# Fitting a helical minibinder to a DUF6809 protein

A binding site built from helices poses a problem of both shape and solvation. Its backbone hydrogen bonds are largely satisfied already, so a partner must fit among the projecting side chains, covering nonpolar surface while leaving charged groups access to water or to another polar group. Here the site belonged to a DUF6809 family protein from Terrisporobacter, and the partner was a 90-residue minibinder.

Target sequence, possibly one domain of the protein: MKTLEFRIKGFAINRVEDAGQLVAGDDSEYRKEGKLISSLMDEIKELLPKEKKYLIDNLDEHSGSQNSIMEIEMYKQGFKDGFKFNNFLDR

Starting binder sequence: SDAAVLRVALEVGGFIRGSLLSGKVRDEEAIVSFVMAAAREDERIAEVLLADVRAIQEHFPEELSPESKRLADRLVSELERHLEELERAR

Co-folded model of the target and the binder:
């Protein structure tokens, strides 16, 4: 049986993904910028020597990871704010 | 911008979850007003927030206090009404 902490983490990830689908669909400016970035990385990768191409793969992975971290942290900050709001005694 | 809309949706969605799972509802009217102000900024925010409340009701029913259950029901009603009004205005 999954722990409450694990359920909460999985729930947060799912909510972030759902929000992204609803707000930043395929025709969004957000997705258009993402496609432009990917295209630029592909072009740079083709210019690199074969033994250096992994640097672009690593950049892509870390850029994606950074974006995901920020989105999840925004959701977690909201969670903390809501929790604090309702547990603030007489202030 | 799409990024700003997503940011608001994520922060307010998290706020709803924190409020509903805190065990107390300090000021239901203030929470509803805050959530609905965000929902009125963009229809997509309203859609995300409604989905968030419904998901909490489905996945954490035993963790909701009676106050939180009432707040969740009210948020669903307000968000659904708002989205219905937008649908009719189209």

No experiment supports the structures or binding outcomes described here; both were computed. Each design was made from the best one so far, called the reference, and compared with it. All substitutions were in the binder.

## The middle of helix 1

The starting binder could not be placed reliably on the target, so its contacts were unknown. The first substitution, G18A, added a methyl group to helix 1. Basically, it pushed predicted binding nowhere, and the starting sequence remained the reference. Alanine generally suits a helix better than glycine, but no benefit showed here.

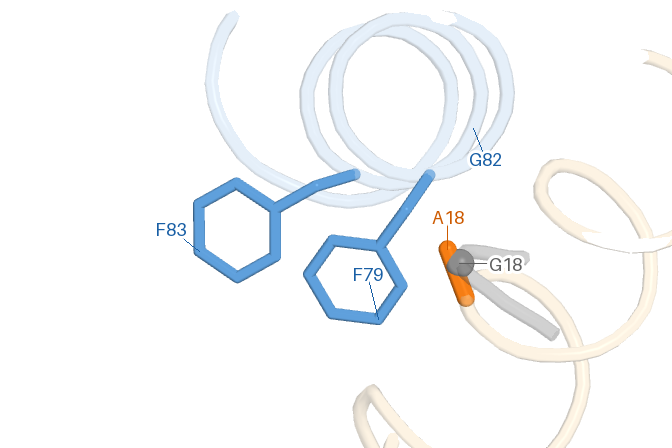
G18A is shown with target F79, G82 and F83, with the old residue in gray, the new one in orange and target residues in blue. These views use one predicted model apiece and draw its polar contacts as dashes; the text counts only contacts that most of the models share.

D2V/F15R replaced an acid near the start of helix 1 with valine and an aromatic ring farther along with arginine. Under this pair, computed affinity moved downward. The binder still had no dependable placement, and the loss could not be assigned to either substitution.

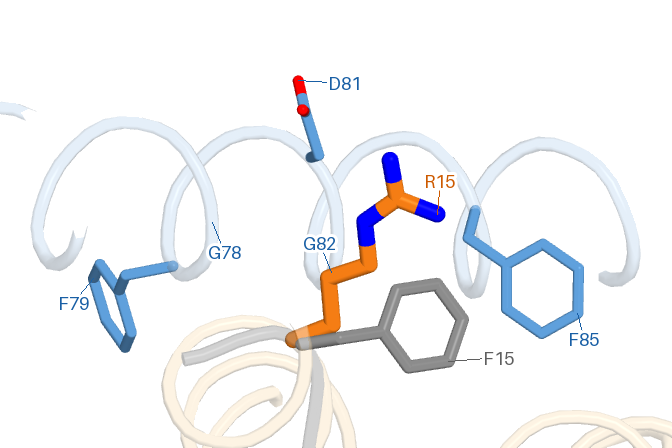
F15R is shown with target G78, D81, G82 and F85.

G14I put a bulky, β-branched side chain on helix 1 where there had been only a hydrogen. It made predicted binding weaker. No trustworthy contacts were available to explain the result, although crowding was one possibility.

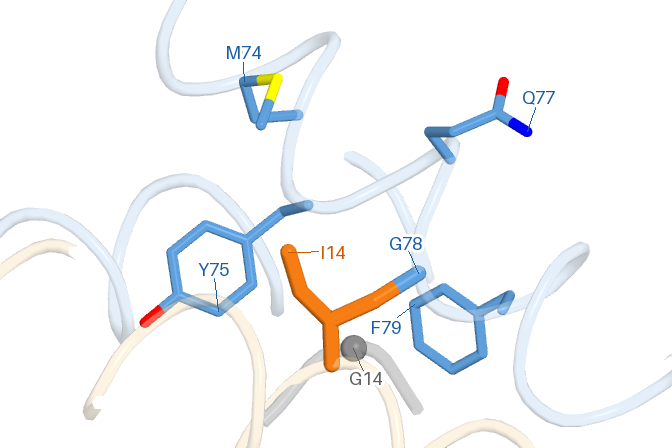
G14I is shown with target M74, Y75, G78 and F79.

G14L replaced the same glycine with leucine, which branches farther from the backbone and fits helices well. The binder bearing it was predicted to engage the target less tightly than the reference did. Its placement was again uncertain, but β-branching alone now seemed an unlikely explanation for the isoleucine result.

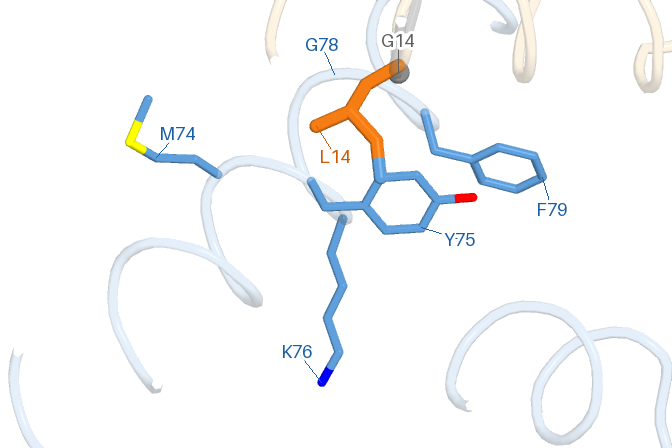
G14L is shown with target M74, Y75, G78 and F79.

G14E gave that position a flexible, negatively charged side chain. Predicted affinity for the variant went down, still without a reliable model of the complex. Since polar and nonpolar replacements both lost ground, their shared bulk was the likelier cause, and the reference kept its glycine.

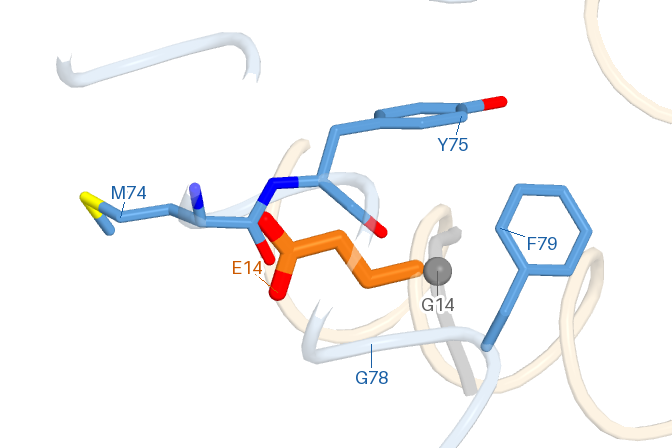
G14E is shown with target M74, Y75, G78 and F79.

## Glutamates on helices 3 and 1

E47Q removed a charge from helix 3 while preserving the side chain's approximate shape. In the prediction, it pushed binding neither way, and it was not kept. The complex remained undefined, with no sign that this charge mattered.

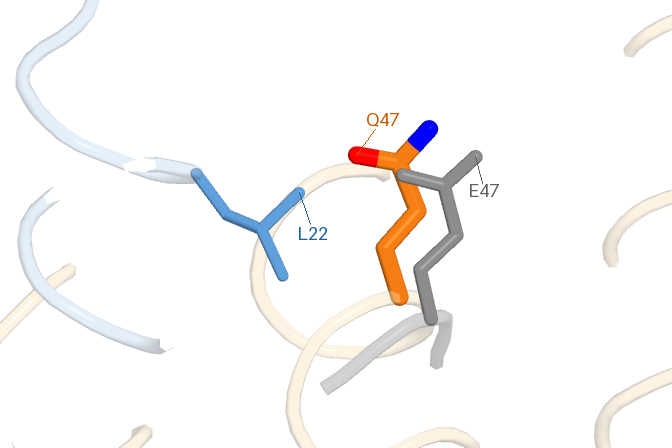
E47Q is shown with target L22.

E11Y exchanged a helix 1 glutamate, whose contacts were likewise unknown, for tyrosine. Under E11Y, computed affinity moved sharply upward, and this design became the reference. The binder now took a definite position, with Y11 lying against target Q77, G78 and D81 and hydrogen bonding to D81.

A glycine such as target G78 leaves a shallow hollow in a helix surface, which an aromatic ring can cover. The substitution probably supplied that cover while also removing a negative charge that target D81 would have repelled.

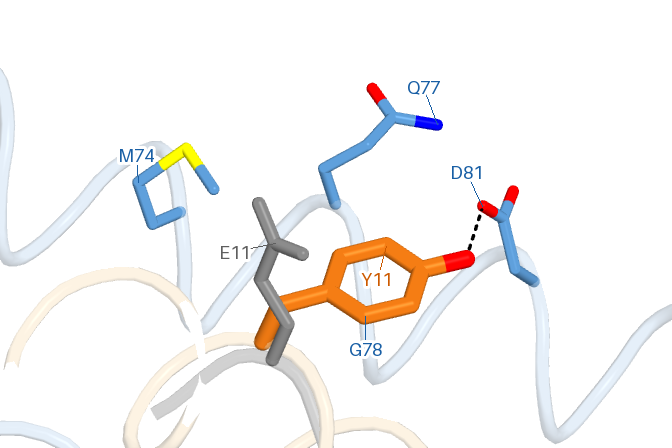
E11Y is shown with target M74, Q77, G78 and D81.

## The flanks of the interface

R26P/D52E altered two separate regions. In the loop after helix 1, R26 had rested against target F85 and N86, with a backbone hydrogen bond to N86. On helix 3, D52 had formed a salt bridge with target R15. The pair made predicted binding essentially no different and was set aside.

P26 touched target N86, L89 and D90, while E52 kept the salt bridge and added a hydrogen bond to target Y75. Elsewhere, binder L10 replaced R17 against target Y75, and binder A30 replaced D27 against target F85. The gains and losses may simply have balanced.

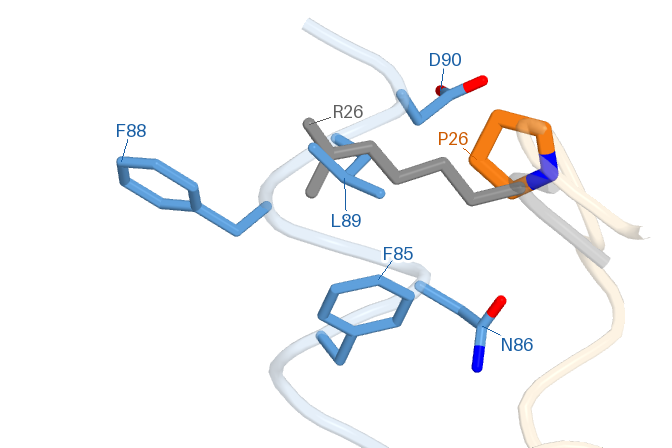
R26P is shown with target F85, N86, L89 and D90.

D52H removed the acid that paired with target R15. The binder bearing it was expected to engage the target about as tightly as the reference did, so D52 stayed. The histidine lay against target F11, R15 and Y75 and hydrogen bonded to Y75. Either these contacts made up for the salt bridge, or the bridge had contributed little.

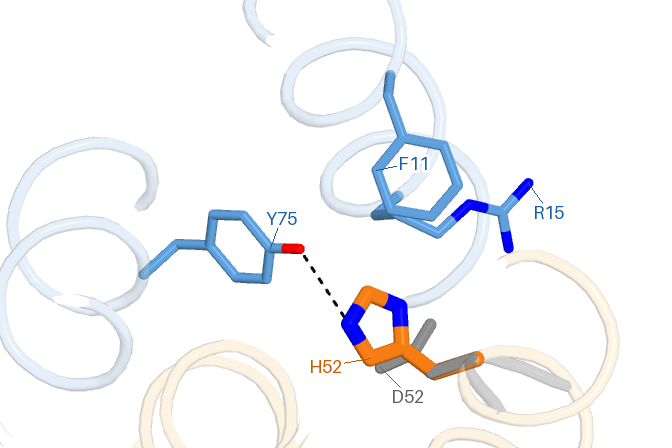
D52H is shown with target F11, R15 and Y75.

L21V shortened a side chain near the end of helix 1 that had only grazed target I8 and F83. Predicted affinity stayed about the same, and leucine was retained. V21 met target F79 and binder A3 reached target Y30, while binder R17 lost its packing against target Y75. The position appeared to accept either aliphatic residue.

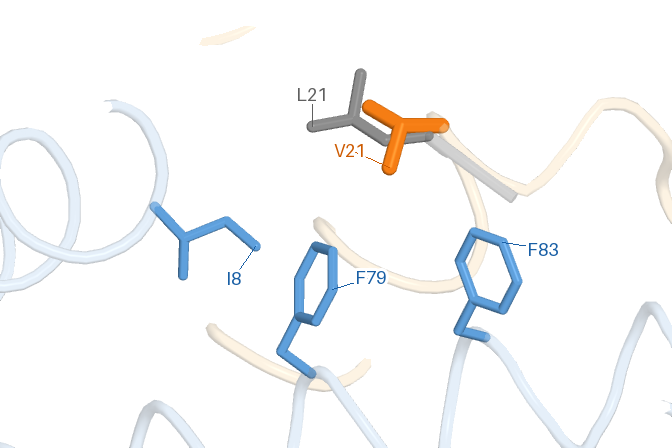
L21V is shown with target I8, F79 and F83.

L6V made the same exchange near the other end of the helix, where leucine had touched target A19, V23 and E71. Basically, it left modelled binding where it was, and the reference stood. Valine kept target V23 and E71 but no longer reached A19, while binder L10 gained contact with target Y75. A little trimming was apparently tolerable here.

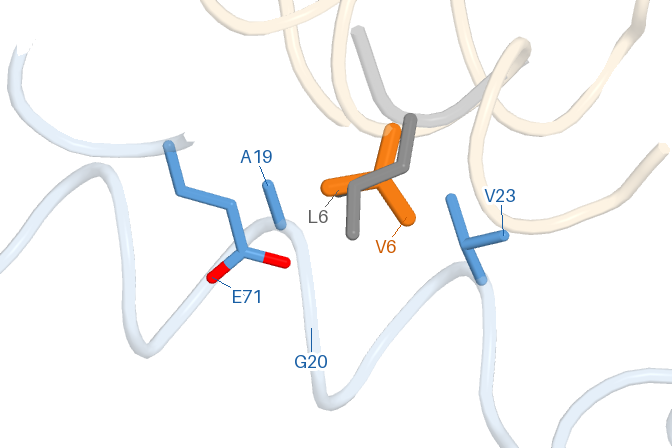
L6V is shown with target A19, G20, V23 and E71.

## The face of helix 1 and the adjoining loop

F15K/D27N changed two residues that both touched target F85. D27 did so from the loop, whereas F15 also covered target G78, D81 and G82 and made a backbone hydrogen bond with G78. Under this pair, predicted affinity moved steeply downward, and the design was dropped.

The binder could no longer be positioned with confidence. A flexible, charged lysine is a poor substitute for a ring spread over two glycines, and the earlier decline with D2V/F15R fitted that reading. Neither design, however, had changed position 15 alone.

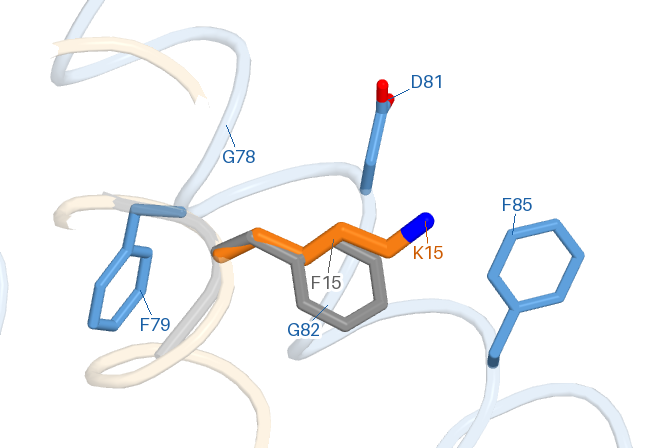
F15K is shown with target G78, D81, G82 and F85.

L10K/R26T replaced a helix 1 leucine that lay against target V16, A19 and E71, along with the loop arginine beside target F85 and N86. It made computed binding weaker and was not carried forward.

K10 kept the leucine's neighbors and formed a salt bridge with target E71. T26 hydrogen bonded to target N86 and touched L89, but left F85. The cost of partly burying a lysine may have exceeded the value of its salt bridge, although the loop substitution could also have been responsible.

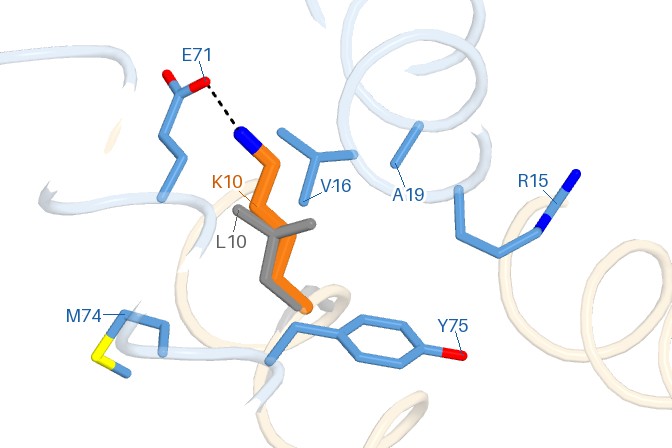
L10K is shown with target V16, A19, E71 and Y75.

G14I was then made in the reference containing Y11, where the glycine sat close enough to target F79 for a modelled hydrogen bond between their backbones. The binder bearing G14I was predicted to engage the target far less tightly than the reference did. It lost its defined placement, and G14 was retained. Such a close approach between helices probably left no room for a large side chain, which would also account for the earlier isoleucine, leucine and glutamate results.

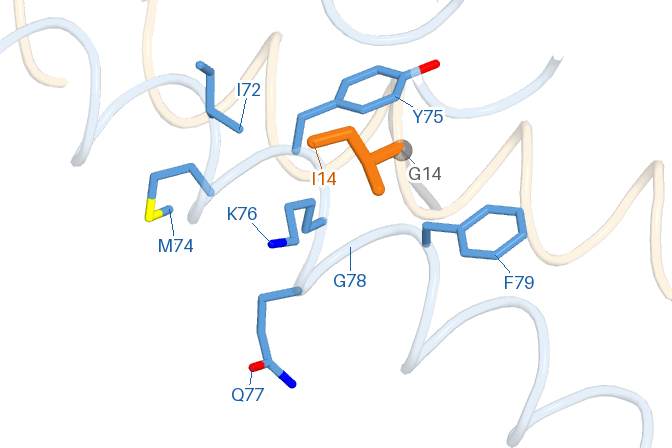
The G14I variant is laid onto the earlier design's pose and shown with target M74, Y75, G78 and F79.

## Where helices 1 and 3 meet the target

G13I/I56A enlarged the neighboring glycine, which had only brushed target Y75, and shortened a helix 3 isoleucine that touched target F11. Predicted affinity stayed about the same, leaving the reference unchanged.

I13 packed against target R15 and Y75, whereas A56 had no persistent contact. Binder R17 lost its packing on target Y75 and lay near the like charge of target R15. Opposing effects may have cancelled, but position 13 evidently had room for a side chain that position 14 did not.

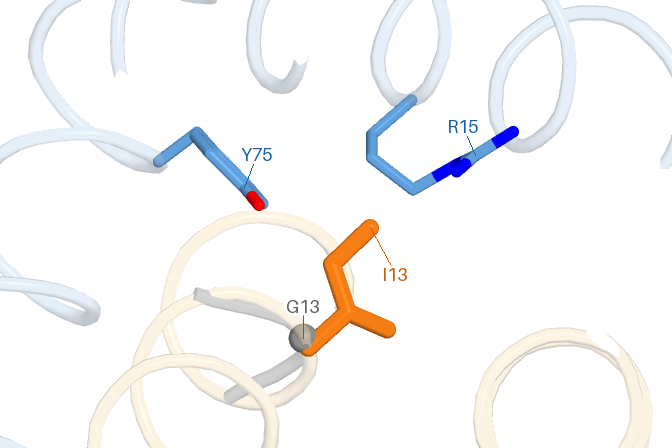
G13I is shown with target R15 and Y75.

A55L/E63R changed a helix 3 alanine that touched target F11 and R15, and reversed the charge of a loop glutamate that formed a salt bridge with target R7. The pair pushed predicted binding upward, and both substitutions entered the reference.

L55 lay against target R15, while R63 sat near target R7, an apparently unfavorable meeting of positive charges. Binder L10 gained contact with target Y75, and binder R17 switched from packing against that tyrosine to hydrogen bonding with it. The larger leucine may have buried more nonpolar surface, but the contacts did not clearly explain the gain, and neither substitution was tested alone.

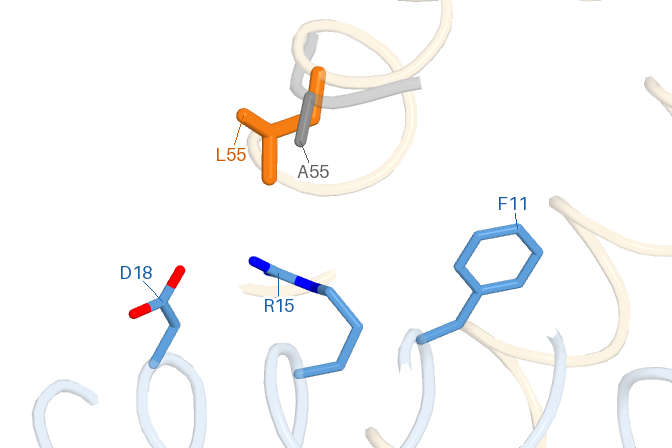
A55L is shown with target F11, R15 and D18.

E47A shortened the helix 3 glutamate, which scarcely reached target L22. Under E47A, computed affinity did not move appreciably, and the substitution was not kept. Alanine made the same marginal contact. Together with E47Q, this suggested that the position contributed little to the interface.

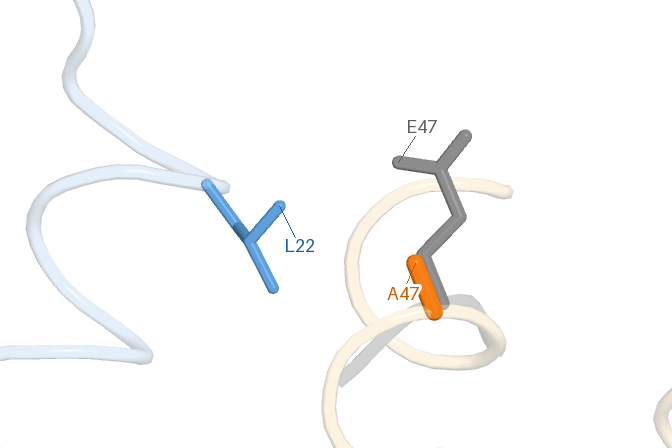
E47A is shown with target L22.

## Helix 1 along the target's C-terminal helix

Y11F/F15K removed the tyrosine hydroxyl and replaced the ring one turn away with lysine. Y11 had covered target M74, Q77, G78 and D81 and hydrogen bonded to D81, while F15 had covered target G78, D81, G82 and F85. The pair made predicted binding far weaker and was discarded.

No reliable arrangement of the complex remained. Both designs containing F15K had now fallen steeply, making the lysine the likelier cause. The value of the Y11 hydroxyl could not be separated from it.

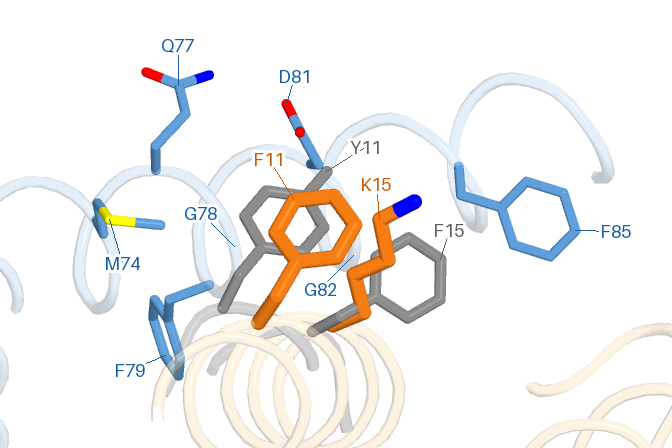
Y11F/F15K is shown with target Q77, G78, D81, G82 and F85.

R17F replaced a helix 1 arginine that lay against target F11 and F79, hydrogen bonded to target Y75 and sat close to the positive charge of target R15. The binder bearing R17F was predicted to engage the target more tightly than the reference did, and it became the new reference.

F17 nestled among target I8, F11, Y75 and F79. Binder L21 gained packing against target I8 and F79, and binder L55 against target F11, although binder F15 and K24 lost theirs against target G78 and N86, respectively. A neutral ring probably suited this largely aromatic pocket better than a charge did, and relief of repulsion from target R15 may have helped offset the lost hydrogen bond.

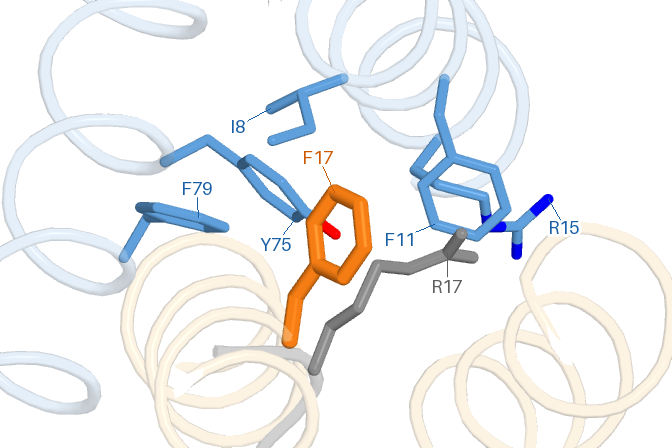
R17F is shown with target I8, F11, R15, Y75 and F79.

## The assembled interface

The best design overall carried E11Y/R17F/A55L/E63R. It was predicted to bind far better than the starting sequence, and its interface was modelled with confidence.

Final binder sequence: SDAAVLRVALYVGGFIFGSLLSGKVRDEEAIVSFVMAAAREDERIAEVLLADVRLIQEHFPERLSPESKRLADRLVSELERHLEELERAR

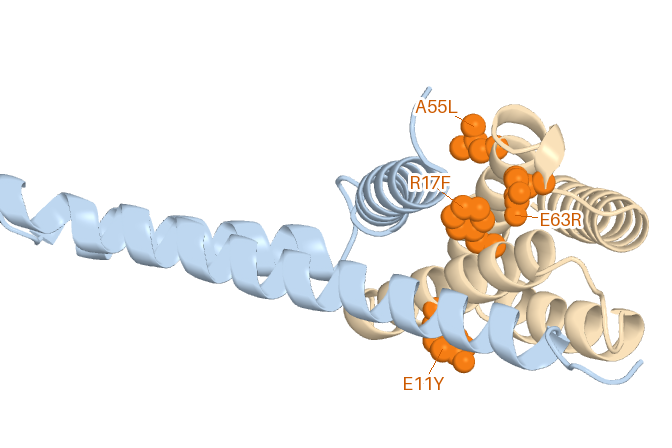
The whole final complex is shown with the target in pale blue, the binder in pale orange and the side chains that differ from the start as orange spheres.

The predictions favored a binder whose first helix lay closely along the target helix bearing G78 and G82. That fit called for glycine at binder position 14, with aromatic residues around it: tyrosine at 11 beside target G78 and D81, phenylalanine at 15 over target G82 and F85, and phenylalanine at 17 among target I8, F11, Y75 and F79. The evidence for position 15 came only from paired substitutions.

Aliphatic side chains at binder positions 6, 10 and 21 extended the contact along the helix, and leucine at 55 was favored in combination with arginine at 63. Position 47 was permissive, and position 52 did not require its salt bridge.

The predictions argued against bulk at position 14 and, less directly, against a positive charge in place of the nonpolar residues at 10 and 15. Salt bridges were a poor guide, since one design gained a bridge and declined while another lost one and improved. Computed binding to this target was best served by close nonpolar packing, with the binder's charges kept away from the center of the interface.